The binder, an antibody Fv, covers a mostly helical patch on the target, a helix-turn-helix type 11 domain-containing protein. The patch runs from a loop along a helix that is hydrophobic at its start and positively charged farther on. Everything said here about binding comes from computed structures and outcomes, not from measurement.

Target: MNIVDYIPVGYQNAVTRKQLCILTGLSDRKVRDLIADARRETPIINQQDSKGYYIPDTGSIIDMCALRRYVKQEEHRLKSIGWSLKAARRAAGDE

Starting design: VH: EVKLVESGGGLVKPGGSLKLSCAASGFTISKYFMSWVRQTPEKRLEWVVSISKYDLTLYLDSVKGRFTVSRDNARNILYLQMTSLRSEDTAMYFCARLKFSLYDTPDDKGVWGAGTSVTVSS VL: DVLMTQTPLSLPVSLGDQASISCRSSQTLLDHKGNYALDWFLQKPGQSPKLLIYKASNRESGVPDRFSGSGSGTDFTLKISRVEAEDLGVYYCFQMLYLPATFGGGTKLEIK

Numbering is sequential along each chain. Binder residues are marked VH or VL, and unmarked residues belong to the target. Each step modifies the incumbent, the best design so far.

## Step 1

As long as VH Y54I, VL L97F and VL L99F are included, the binder is predicted to underperform the incumbent badly. In the starting design, VH Y54 in CDR-H2 lies against R68, R69 and K72. In CDR-L3, VL L97 and VL L99 touch I62 and I61 and form backbone hydrogen bonds with I61 and G59, respectively. The variant cannot be placed reliably. The phenylalanines may crowd these backbone pairings, but no change is isolated.

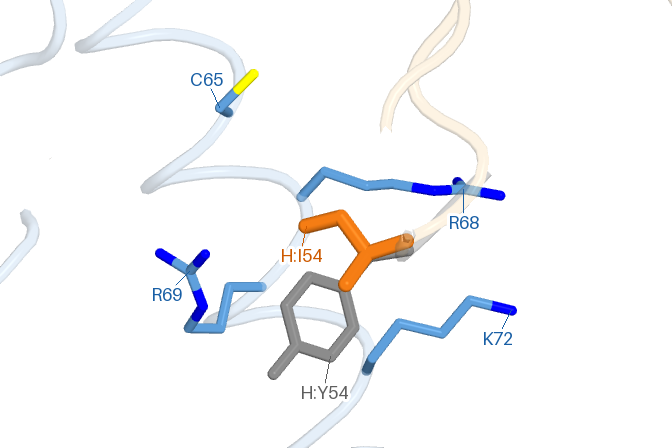
VH Y54I near target C65, R68, R69 and K72, with the old side chain gray, the new one orange and target residues blue. Throughout, dashed lines are the polar contacts of just the one model drawn; the text counts only contacts that most of the models share.

## Step 2

Together, VL K33N, VL M96L and VL L97I seem to help predicted binding. VL I97 keeps the leucine's backbone bond to I61 and its contact with I62. VL 96 still grazes I61, and VL 33 has no lasting target contact. The visible gain is at VL H32 in CDR-L1, which adds hydrogen bonds to Y11, Q47 and D63, perhaps because its loop sits better. All three changes carry forward.

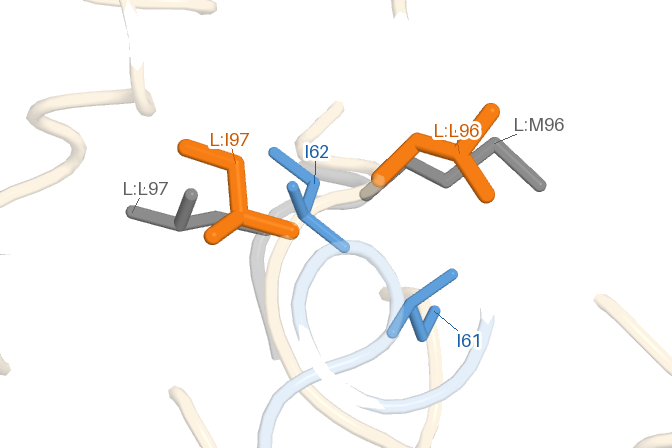
VL L97I and VL M96L beside target I61 and I62.

## Step 3

Expected effect on affinity, VH L56W: strongly detrimental. The CDR-H2 leucine fits against M64, C65 and R68, whereas tryptophan leaves the binding mode unresolved. The indole is probably too bulky for this spot.

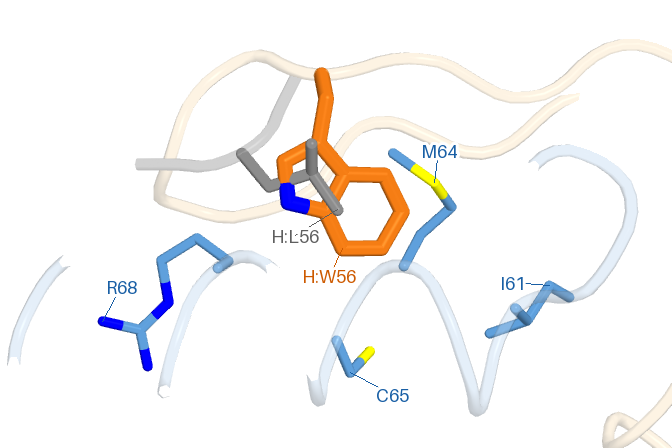
VH L56W with target I61, M64, C65 and R68.

## Step 4

VH Y54F, VH F100D and VL L99I vs. the incumbent: weaker in the prediction. VH F54 keeps the tyrosine's contacts, and VL I99 keeps the backbone bond to G59. In CDR-H3, however, VH F100 covers I61, I62 and C65, and aspartate lets go of them. Placing a charge at this hydrophobic patch is the likeliest cost. VL H32 also loses its bonds to Y11 and Q47, although VH D55 regains a salt bridge with K72.

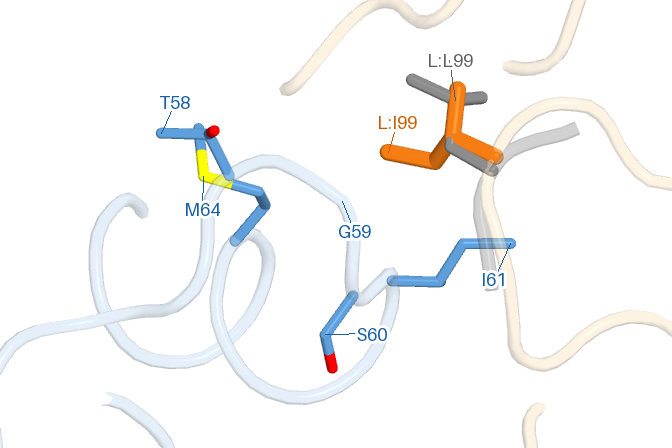
VL L99I with target G59, S60 and I61.

## Step 5

The combination of VH L56I, VH Y103F and VL D31E is a predicted loss for binding. VH I56 shifts from M64 toward R69 and K72, while VH Y54 loses R68 and K72. Lacking a hydroxyl, VH F103 in CDR-H3 gives up the hydrogen bond to Q47 and settles against Y11 and I62. VL E31 drops a faint contact with I62. The rearranged interface appears to fit less well.

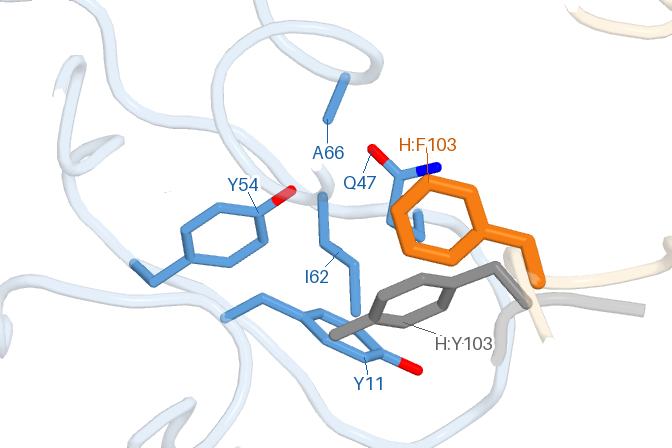
VH Y103F with target Y11, Q47, I62 and A66, the old binder laid onto the new pose.

## Step 6

The variant with VH Y103M, VL H32I and VL L96V should, by the modelling, bind less tightly than the incumbent. VL I32 touches Y11, Q12 and K51 but makes none of the histidine's hydrogen bonds, a plausible source of the loss. VH M103 loses Q47 and A66 and only brushes R69, and VL V96 remains marginal at I61. VH F100 also slips off I62 and C65.

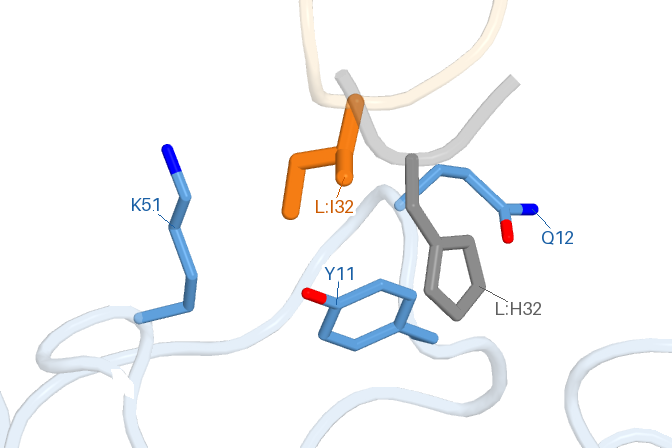
VL H32I with target Y11, Q12 and K51, the old binder laid onto the new pose.

## Step 7

As long as VH L58F is included, the binder is expected to outbind the incumbent. At this CDR-H2 position, leucine reaches only I61, while phenylalanine spans I61, M64 and C65, probably burying more hydrophobic surface. VH Y54 gains a backbone hydrogen bond to R68, and VH L102 gains A66 and R69. The gain comes despite VH Y103 leaving Q47 and VH D104 losing its salt bridge with R69. The change carries forward.

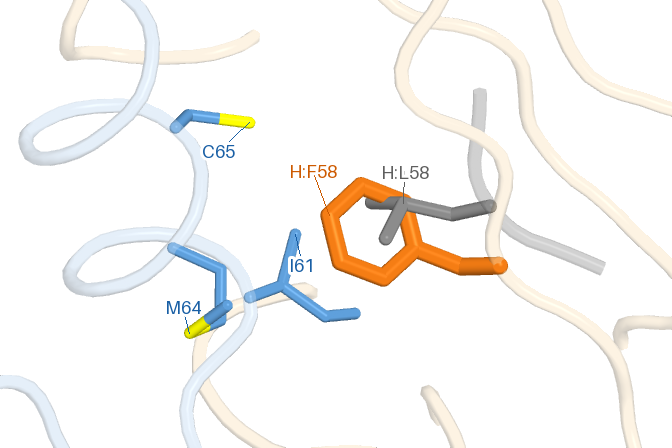
VH L58F against target I61, M64 and C65.

## Step 8

VL L96M, VL I97L and VL Y98L seem to hurt predicted binding severely. The first two restore starting residues beside I61 and I62, and the third removes a ring resting on S60. No dependable complex emerges. Since the restored residues are compatible with the starting interface, suspicion falls on VL Y98L, though it is not tested alone.

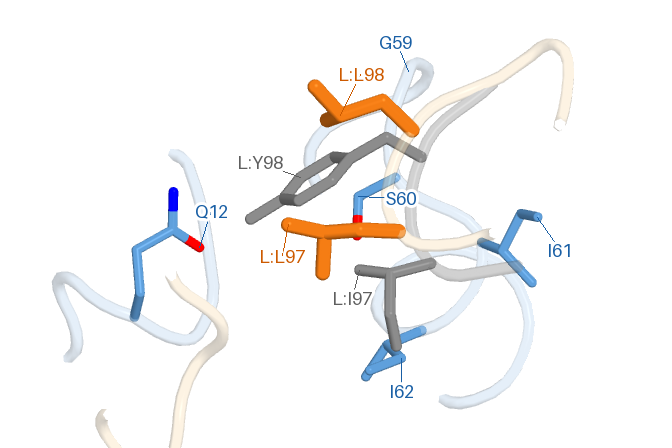
VL I97L and VL Y98L near target S60, I61 and I62.

## Step 9

Expected effect on affinity, VH F33M, VH K109P and VL L38V: beneficial. In CDR-H1, VH 33 trades a ring against I61 for a flexible chain that only skims I61 and C65. The other two positions, in CDR-H3 and CDR-L1, have no persistent target contact before or after. The contacts do not explain the gain. All three changes carry forward.

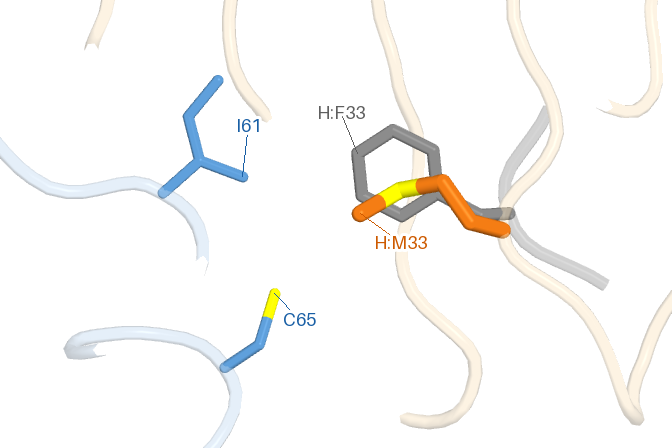
VH F33M beside target I61 and C65.

## Step 10

VH Y54E, VH F100E and VL Y98F vs. the incumbent: weaker, as computed. VH E54 holds R68 but loses R69 and K72, and VL F98 still rests on S60. VH E100 abandons I61, I62 and C65, as aspartate does in step 4, which again suggests that this patch needs a nonpolar cover.

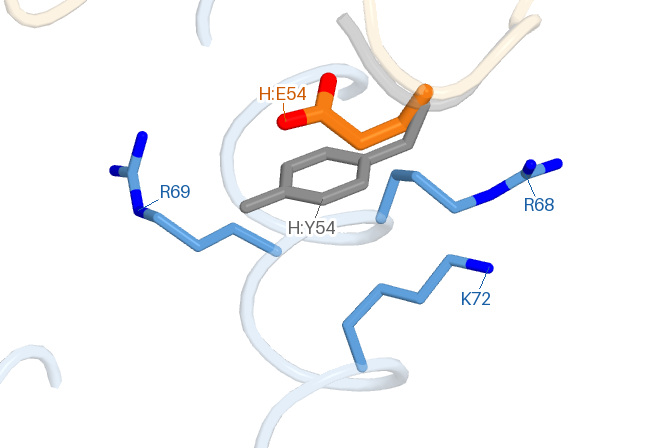
VH Y54E with target R68, R69 and K72.

## Step 11

The set of VH I29F, VH S30N and VH K31E is predicted to be roughly binding-neutral. These CDR-H1 positions do not engage the target in either design, which probably explains their tolerance of added bulk and a reversed charge.

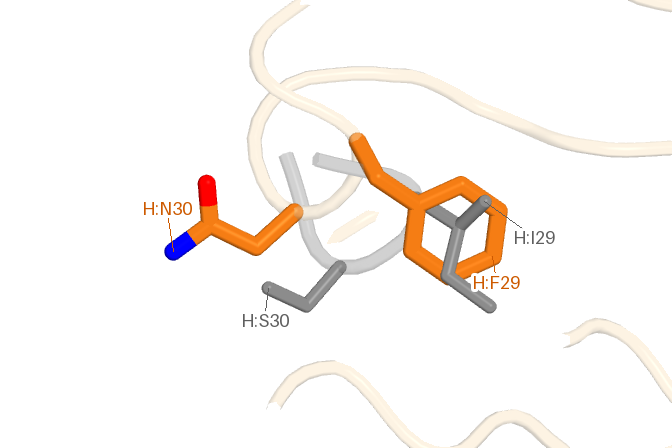
VH I29F and VH S30N, with no target residue close enough to draw.

## Step 12

The VH S30N variant should, in the prediction, bind about as well as the incumbent. Neither serine nor asparagine holds on to the target, consistent with step 11.

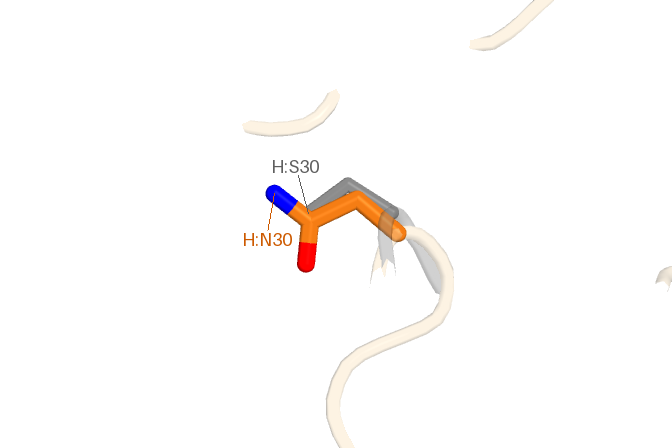
VH S30N, with no target residue close enough to draw.

## Step 13

As long as VH F58W, VH L102I and VH Y103H are included, the binder is expected to fall far short of the incumbent. VH F58 covers I61, M64 and C65. VH L102 lies along I62, C65 and A66, with a backbone hydrogen bond to R69, and VH Y103 just reaches C65. The variant's placement is too uncertain to read. A larger ring or altered branching could spoil the fit, but the effects cannot be separated.

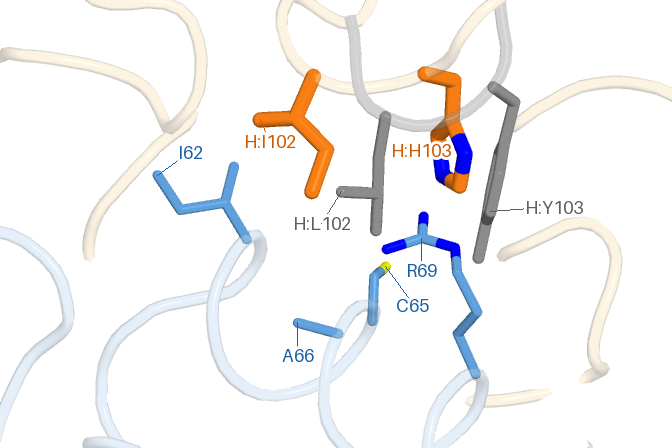
VH L102I and VH Y103H near target I62, C65, A66 and R69.

## Step 14

VH Y54D, VH L56M and VH S101Y seem to do next to nothing to predicted binding. VH D54 keeps R68 and loses R69 but forms a salt bridge with K72, so charge pairing may make up for the lost ring. VH M56 meets M64 and R68 as leucine does, and VH 101 in CDR-H3 stays at the fringe of I62. The incumbent stands.

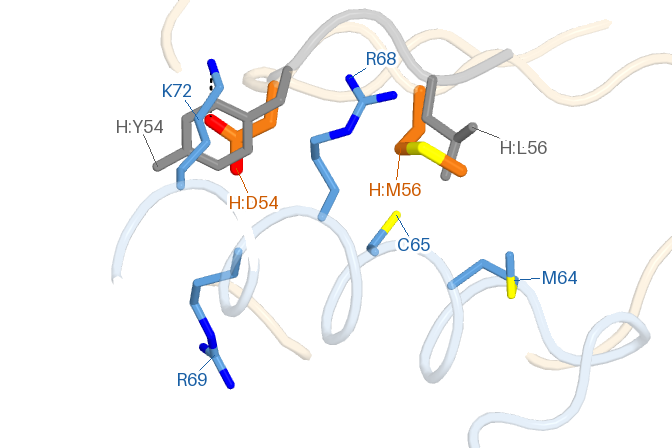
VH Y54D and VH L56M with target M64, R68 and K72.

## Step 15

Expected effect on affinity, VL H32S: strongly detrimental. Histidine sits against Y11 and I62, hydrogen-bonds to Q47 and D63, and makes a backbone bond to Y11. With serine, no trustworthy arrangement is found. Serine is probably too short to replace the ring, and isoleucine in step 6 suggests that bulk without polar groups also falls short.

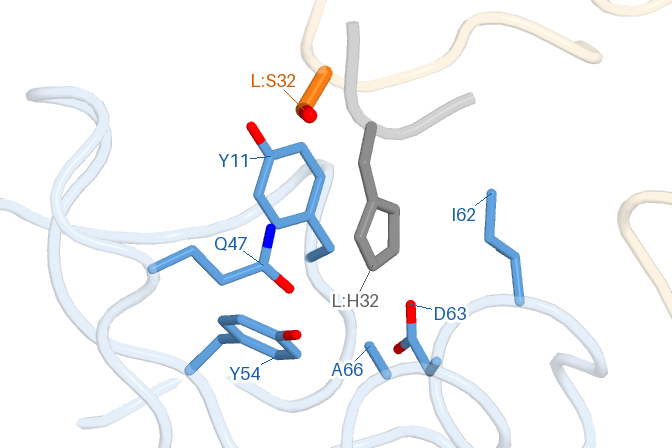
VL H32S with target Y11, Q47, I62 and D63, the variant laid onto the earlier design's pose.

## What the target wants

The best design comes from step 9 and carries VH F33M, VH L58F, VH K109P, VL K33N, VL L38V, VL M96L and VL L97I. It is predicted to bind far better than the start, with a confidently modelled interface.

Final design: VH: EVKLVESGGGLVKPGGSLKLSCAASGFTISKYMMSWVRQTPEKRLEWVVSISKYDLTFYLDSVKGRFTVSRDNARNILYLQMTSLRSEDTAMYFCARLKFSLYDTPDDPGVWGAGTSVTVSS VL: DVLMTQTPLSLPVSLGDQASISCRSSQTLLDHNGNYAVDWFLQKPGQSPKLLIYKASNRESGVPDRFSGSGSGTDFTLKISRVEAEDLGVYYCFQLIYLPATFGGGTKLEIK

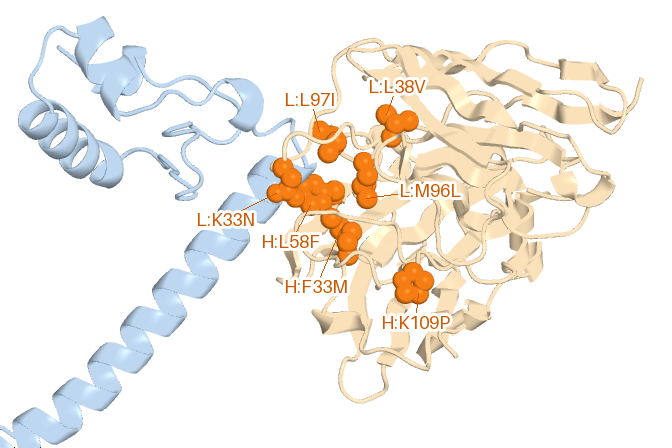
The whole final complex, with the target pale blue, the binder pale orange and side chains that differ from the start as orange spheres.

The predictions favor a close hydrophobic cover over I61, I62, M64, C65 and A66, built from phenylalanines at VH 58 and VH 100, leucine at VH 102, and leucine or perhaps methionine at VH 56. They favor histidine at VL 32, between Y11, Q47 and D63. In CDR-L3, they support aliphatic residues at VL 97 and VL 99, whose backbones pair with I61 and G59, and a ring at VL 98 over S60. Facing the basic R68 and K72, VH 54 suits tyrosine and appears to accept aspartate.

The predictions argue most directly against tryptophan at VH 56 and serine at VL 32. With less certainty, since these come in combinations, they also disfavor acids at VH 100, tryptophan at VH 58, and phenylalanines at VL 97 and VL 99.